# Side-chain changes in a minibinder against an MmcQ family protein

The target is an MmcQ family protein from the Terrabacteria group of bacteria. Its binding site is formed mostly by strands and loops, with a patch of aromatic and aliphatic side chains accompanied by several lysines and an arginine.

Target sequence: MSIEKEVFKRCKIDFEKLLSYGFSNENGDYIYSKNIMNDNFRVDIIVTKDGRIAGTVLDLSLYEEYTNFRIESLVGEFVAKVREEFENILWDIKNSCTTTEYFLSGQANRISHLIIQKYDDKPEFLWKKYPGYGIYRNTSNEKWYALIMNISIGKISQGDYEVEIINVKLNEEKIKKLLKQKGFYQAYHMNKKNWISIILDNTLSDDEIMSYIEESHRFTEMTDR

Starting binder sequence: MIDHDYVQRKVEEYLKEKHGEEAKDAEAFFNLEKQEGNKLVYDVYFNVGKKILRYAAYVEADDETGRGDLKIKLYLIDQVN

All structures and outcomes here are computed predictions, untested by experiment.

The binder has 81 residues, so every higher number below belongs to the target. In the starting model, the binder's first strand crosses the site, with Phe29 against the hydrophobic patch and Phe30 hydrogen bonded, backbone to backbone, to target His189. Binder Asp5, Asp25, Glu27 and Glu33 form salt bridges with target Lys192, Lys143, Lys169 and Lys129, respectively. Each variant is made from the running best, initially the starting design, and compared with it.

## F29E

With F29E, predicted affinity falls sharply. Binder Phe29 lies against target Trp127, Tyr133, Trp144, Leu147, His189 and Met190, whereas the glutamate variant has no reliable bound structure. A charge is probably costly to bury among these largely nonpolar groups. The change is dropped.

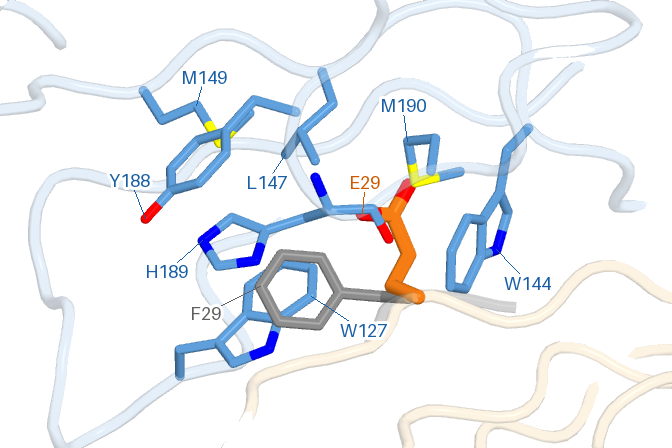
F29E laid onto the earlier pose, with the old side chain gray, the new one orange and target residues, including Trp127, Trp144 and Leu147, blue. These views use one predicted model apiece and draw its polar contacts as dashes; the description keeps to bonds found in a majority of the models.

## E12M, F29I and N81Y

Combining E12M, F29I and N81Y brings a large fall in predicted affinity. Beforehand, binder Glu12 in the first helix only grazes target Asn191, and the terminal Asn81 only grazes target Arg137. The variant cannot be placed with confidence. Losing the well-surrounded Phe29 ring is a plausible cause, but this variant does not separate the changes, and none is kept.

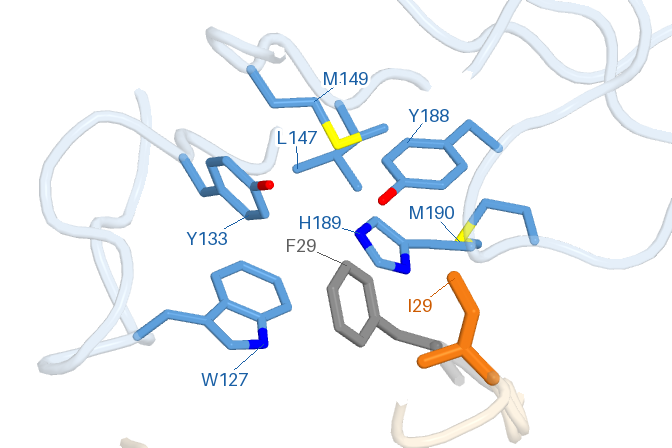
F29I overlaid on the earlier pose, near target Trp127, Tyr133 and Leu147.

## K16Q, E27F and F29V

This variant carries K16Q, E27F and F29V, and its predicted affinity falls steeply. Binder Lys16, in the helix, has no lasting contact to lose. Glu27, however, rests against target Trp144, pairs with Lys169 and hydrogen bonds to Trp195. Phenylalanine cannot supply those polar bonds, and valine covers much less surface than Phe29. No dependable pose emerges, and the starting design stays.

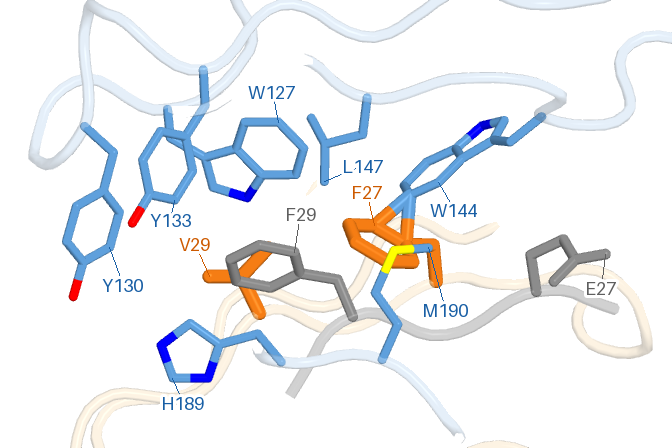
F29V and E27F with target Trp127, Tyr133, Trp144 and His189.

## F29I

When F29I is made alone, predicted affinity falls far below the running best. The contacts of binder Phe29 give way to an uncertain pose, so this change suffices to cause a loss like that of the earlier combination containing it. Hydrophobicity alone seems insufficient: branched isoleucine probably cannot replace a flat ring among the target's aromatics. Phe29 stays.

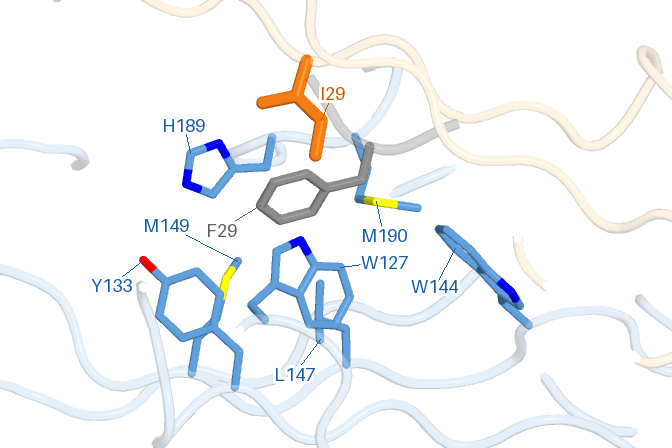
F29I set onto the earlier pose beside target Trp127, Trp144 and Met190.

## N31L, N47Q and I52L

Together, N31L, N47Q and I52L leave predicted affinity about level. On the binder's first strand, Leu31 trades a hydrogen bond to target Tyr130 for packing against Tyr130 and Trp127, still touching His189. On the second, Gln47 adds hydrogen bonds to target Arg137 and Trp144. On the third, Leu52 keeps Trp144 but loses Leu126 and Arg137, and binder Val80 also parts from Leu126. Gains and losses may cancel, and the variant is not adopted.

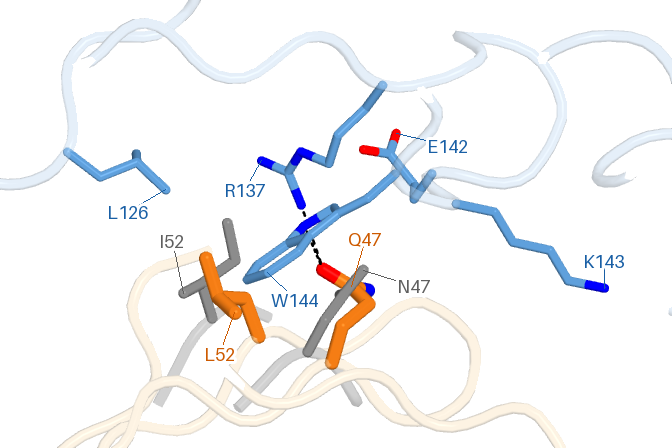
N47Q and I52L with target Leu126, Arg137 and Trp144.

## E12L, K16Q and E27W

After E12L, K16Q and E27W, predicted affinity falls a long way. No trustworthy pose is found even though binder Phe29 is intact. Of the replaced residues, Glu27 is the most engaged, so losing its bonds to target Lys169 and Trp195 may matter, though the helix changes could contribute too. All are discarded.

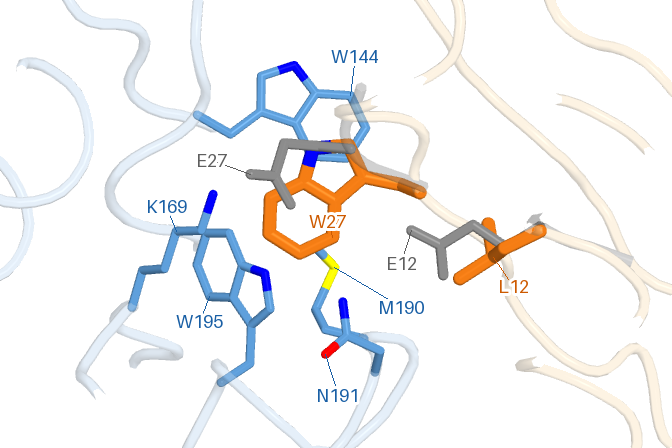
E27W and E12L laid onto the earlier pose, with target Trp144, Lys169, Asn191 and Trp195.

## N31F, I52V and N81Q

With N31F, I52V and N81Q, predicted affinity rises. Binder Phe31 gives up the hydrogen bond to target Tyr130 and lies against Trp127, Tyr130 and His189. The smaller Val52 retains target Leu126 and Trp144 but leaves Arg137, while Gln81 hydrogen bonds to Glu124 and Arg137 and touches Leu126.

Elsewhere, binder Glu27 exchanges its hydrogen bond to target Trp195 for one to the Trp144 backbone and meets Lys143, and Phe29 reaches Met149. No single change can be credited from this comparison. The variant becomes the running best.

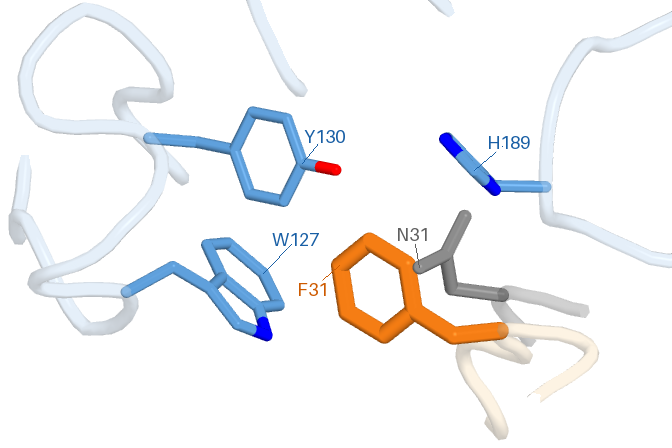
N31F with target Trp127, Tyr130 and His189.

## V80E

V80E makes predicted affinity fall heavily. Val80, in the binder's terminal loop, leans on target Leu126, while glutamate finds no stable partner. Binder Glu27 also loses its contacts with target Lys143 and Trp144. A leucine surface offers a carboxylate nothing in exchange for its water, which may explain the preference for valine. Val80 is retained.

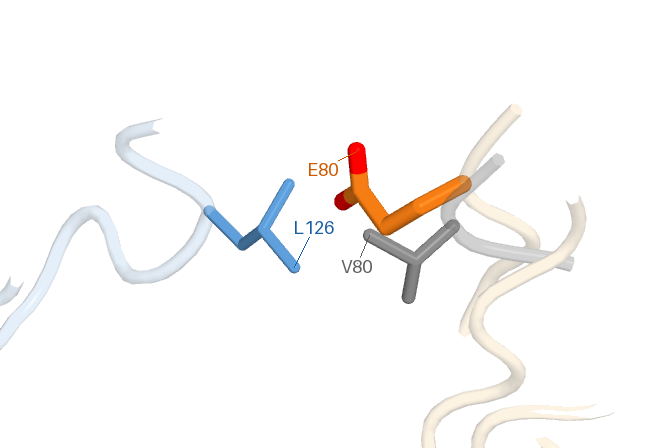
V80E beside target Leu126.

## E12F

For E12F, predicted affinity shows a large fall. In the running best, binder Glu12 hydrogen bonds to target Asn191, but phenylalanine makes no persistent contact. Binder Glu27 shifts its hydrogen bond from the target Trp144 backbone to Trp195, and Asn47 shifts from Arg137 to that backbone. A bulky nonpolar group may suit this polar edge poorly, although the contacts do not explain the size of the loss. Glu12 stays.

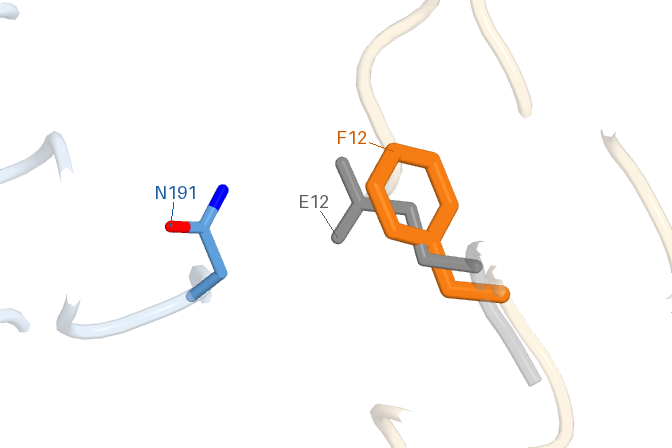
E12F beside target Asn191.

## F29L, V52A and Q81V

The changes F29L, V52A and Q81V come together, and predicted affinity falls sharply. Binder Leu29 remains on the hydrophobic patch but misses target Tyr133 and Met149. Ala52 loses Trp144, Val81 loses the hydrogen bonds to Glu124 and Arg137, and both merely brush Leu126. Binder Phe31 also leaves Trp127. Thinner packing overall is a likely cause, and the variant is set aside.

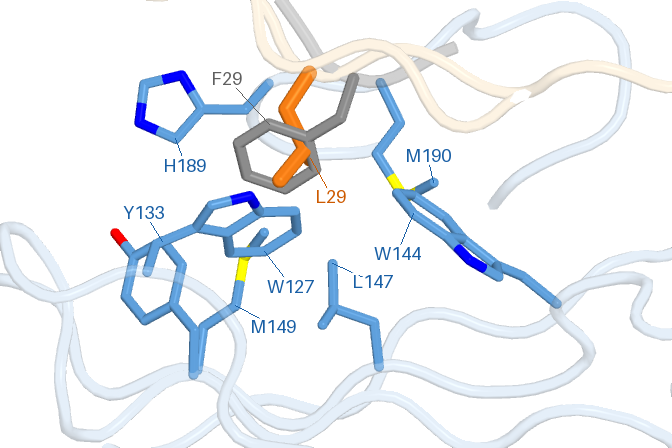
F29L among target Trp127, Tyr133, Trp144 and Met149.

## Q81N

Q81N restores the starting residue at the binder's end, and predicted affinity rises. Glutamine hydrogen bonds to target Glu124 and Arg137 and touches Leu126, whereas the shorter asparagine hardly reaches the first two. Binder Phe29 also loses target Met190. The contacts do not explain the gain, but it suggests that the earlier rise came from position 31, 52 or both. This variant is now the running best.

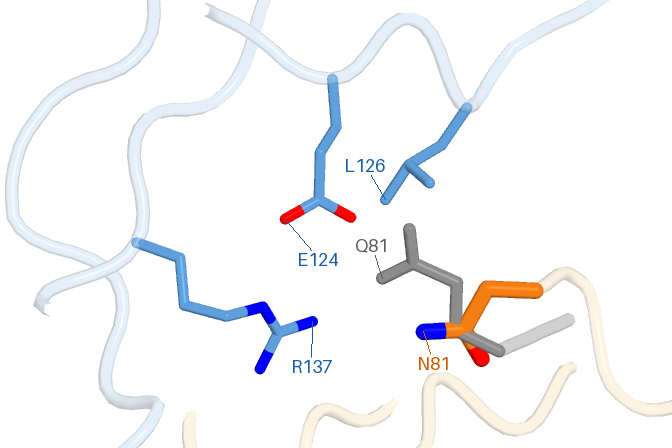
Q81N with target Glu124, Leu126 and Arg137.

## D5N

Under D5N, predicted affinity falls. Asn5 in the binder's helix still touches target Lys192 but cannot form aspartate's salt bridge. Because the two side chains are nearly the same size, the charge is probably what counts. The change is not carried forward.

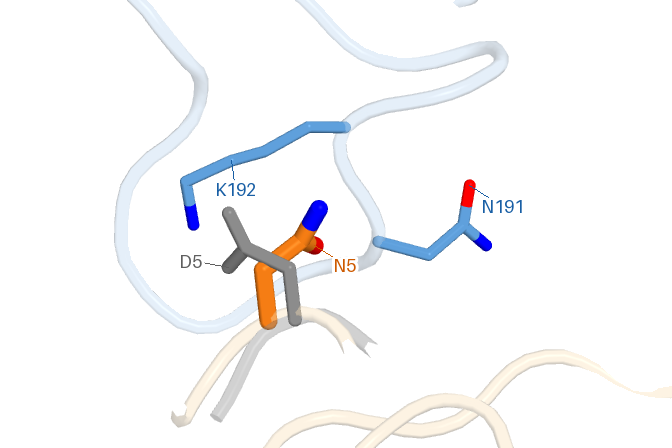
D5N with target Asn191 and Lys192.

## N47D

N47D adds a negative charge to the binder's second strand, and predicted affinity falls steeply. In the running best, Asn47 hydrogen bonds to target Arg137 and the Glu142 backbone while resting on Trp144. Aspartate gains a salt bridge to Arg137 and a hydrogen bond to Trp144, but loses the backbone bond. Binder Lys50 also leaves Glu142, and Glu27 trades the Trp144 backbone for Trp195.

An amide can donate a hydrogen bond and a carboxylate cannot, which may outweigh the new ion pair, especially near acidic Glu142. Asn47 remains.

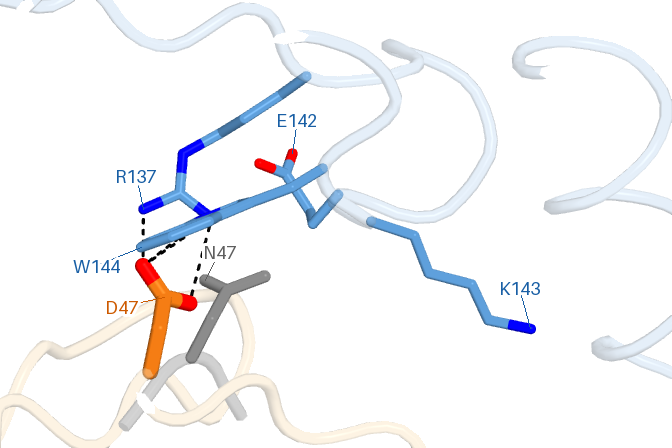
N47D with target Arg137, Glu142 and Trp144.

## E27W, F31M and Y45Q

Making E27W, F31M and Y45Q at once produces a large fall in predicted affinity. Binder Trp27 lies against target Trp144, Met190 and Trp195 but forfeits the Lys169 salt bridge and the Trp144 backbone bond. Met31 swaps target Trp127 for Tyr133, and Gln45, on the second strand, keeps Trp127 and adds Trp144. Binder Asp25 and Asn47 lose their bonds to Lys143 and Arg137, respectively. The new packing apparently fails to repay the polar losses, and the running best stands.

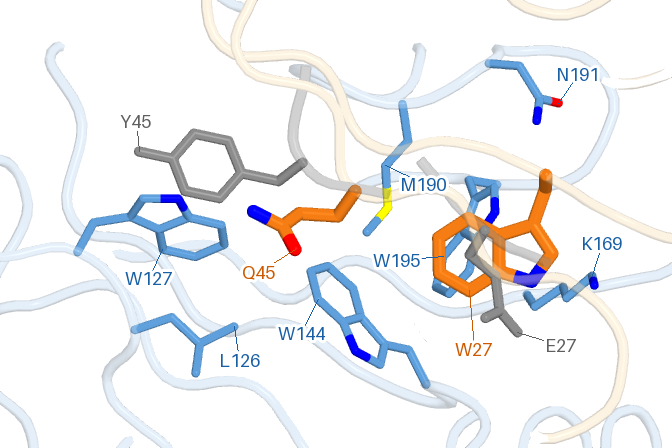
E27W and Y45Q with target Trp127, Trp144, Lys169 and Trp195.

## F31V

For F31V, predicted affinity rises. Binder Phe31 touches target Trp127, Tyr130 and His189, while valine keeps only Tyr130, and Phe29 loses Met149. The contacts alone do not account for the improvement. Valine's preference for strands may help, or it may fit more easily beside the target's rings. Val31 joins Val52 in the running best.

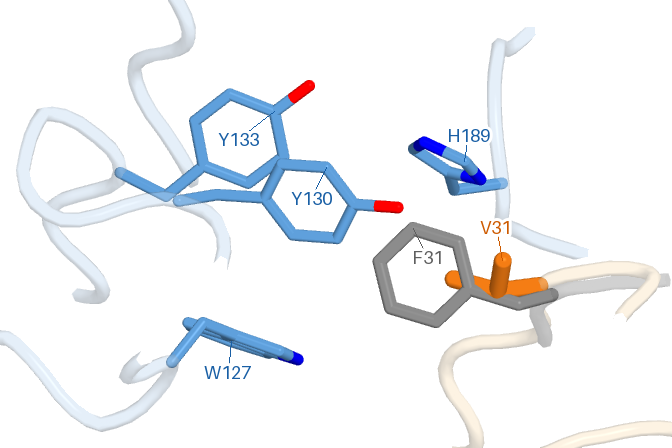
F31V with target Trp127, Tyr130, Tyr133 and His189.

## E12D

E12D leaves predicted affinity essentially unchanged. The shorter binder side chain loses its hydrogen bond to target Asn191, while Val31 gains His189 and Asp25 loses Thr223. That bond therefore looks dispensable, and the penalty for E12F more likely reflects added bulk or lost acidic character. The running best keeps Glu12.

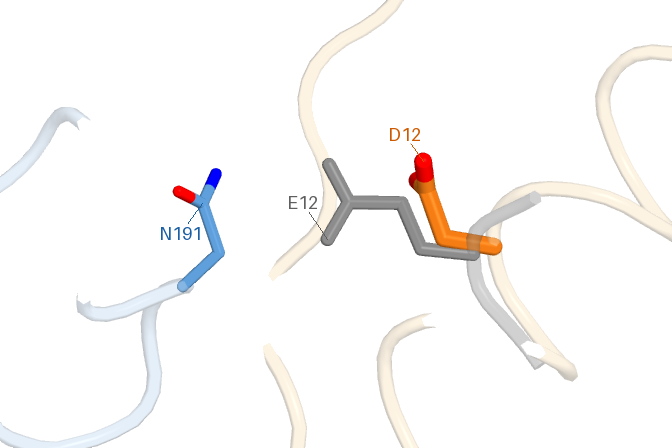
E12D beside target Asn191.

## D5Y

With D5Y, predicted affinity falls by a wide margin. Tyrosine touches target Lys192 without a salt bridge, binder Arg9 now sits close to the similarly charged target Lys193, and Asp25 loses Thr223. As with D5N, the missing charge is the likely problem, perhaps compounded here by repulsion. The change is dropped.

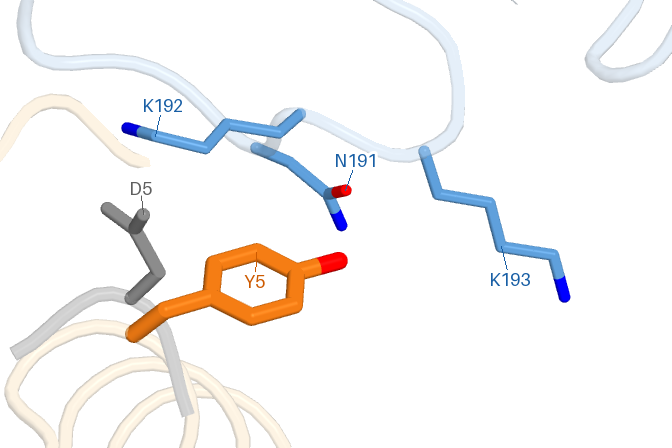
D5Y with target Asn191, Lys192 and Lys193.

## The overall best: N31V and I52V

The best design differs from the start only by N31V and I52V, yet its predicted affinity is far higher, and its interface is modelled with confidence.

Final binder sequence: MIDHDYVQRKVEEYLKEKHGEEAKDAEAFFVLEKQEGNKLVYDVYFNVGKKVLRYAAYVEADDETGRGDLKIKLYLIDQVN

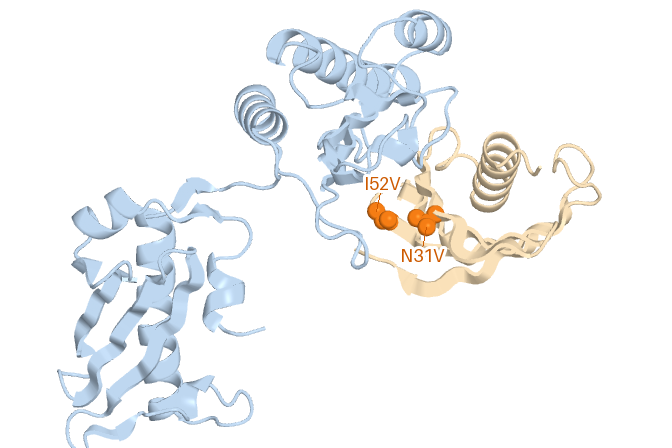
The whole final complex, with the target pale blue, the binder pale orange and the side chains changed by N31V and I52V as orange spheres.

## What this target wants from a binder

The predictions favor a binder strand that bonds to the backbone of target His189 and presents phenylalanine at position 29 to Trp127, Tyr133, Trp144 and Leu147. Glutamate or isoleucine there sharply lowers predicted affinity, as do combinations containing valine or leucine. Around this ring, compact nonpolar residues are favored: binder Val31 against Tyr130, Val52 against Leu126 and Trp144, and Val80 against Leu126. Val52 is never tested alone, so its contribution is less certain.

Among polar positions, the predictions favor an acid at binder position 5 facing Lys192, a neutral amide at 47 near Arg137 and Glu142, and either acid at 12. Glu27 facing Lys169 also appears worth keeping, though its aromatic replacements come only in combinations.

The models argue against aromatic rings at binder positions 5 and 12 and against negative charge at 47 and 80. They also caution against adding contacts for their own sake, since at positions 31 and 81 valine and asparagine touch less of the target than phenylalanine and glutamine yet give higher predicted affinity.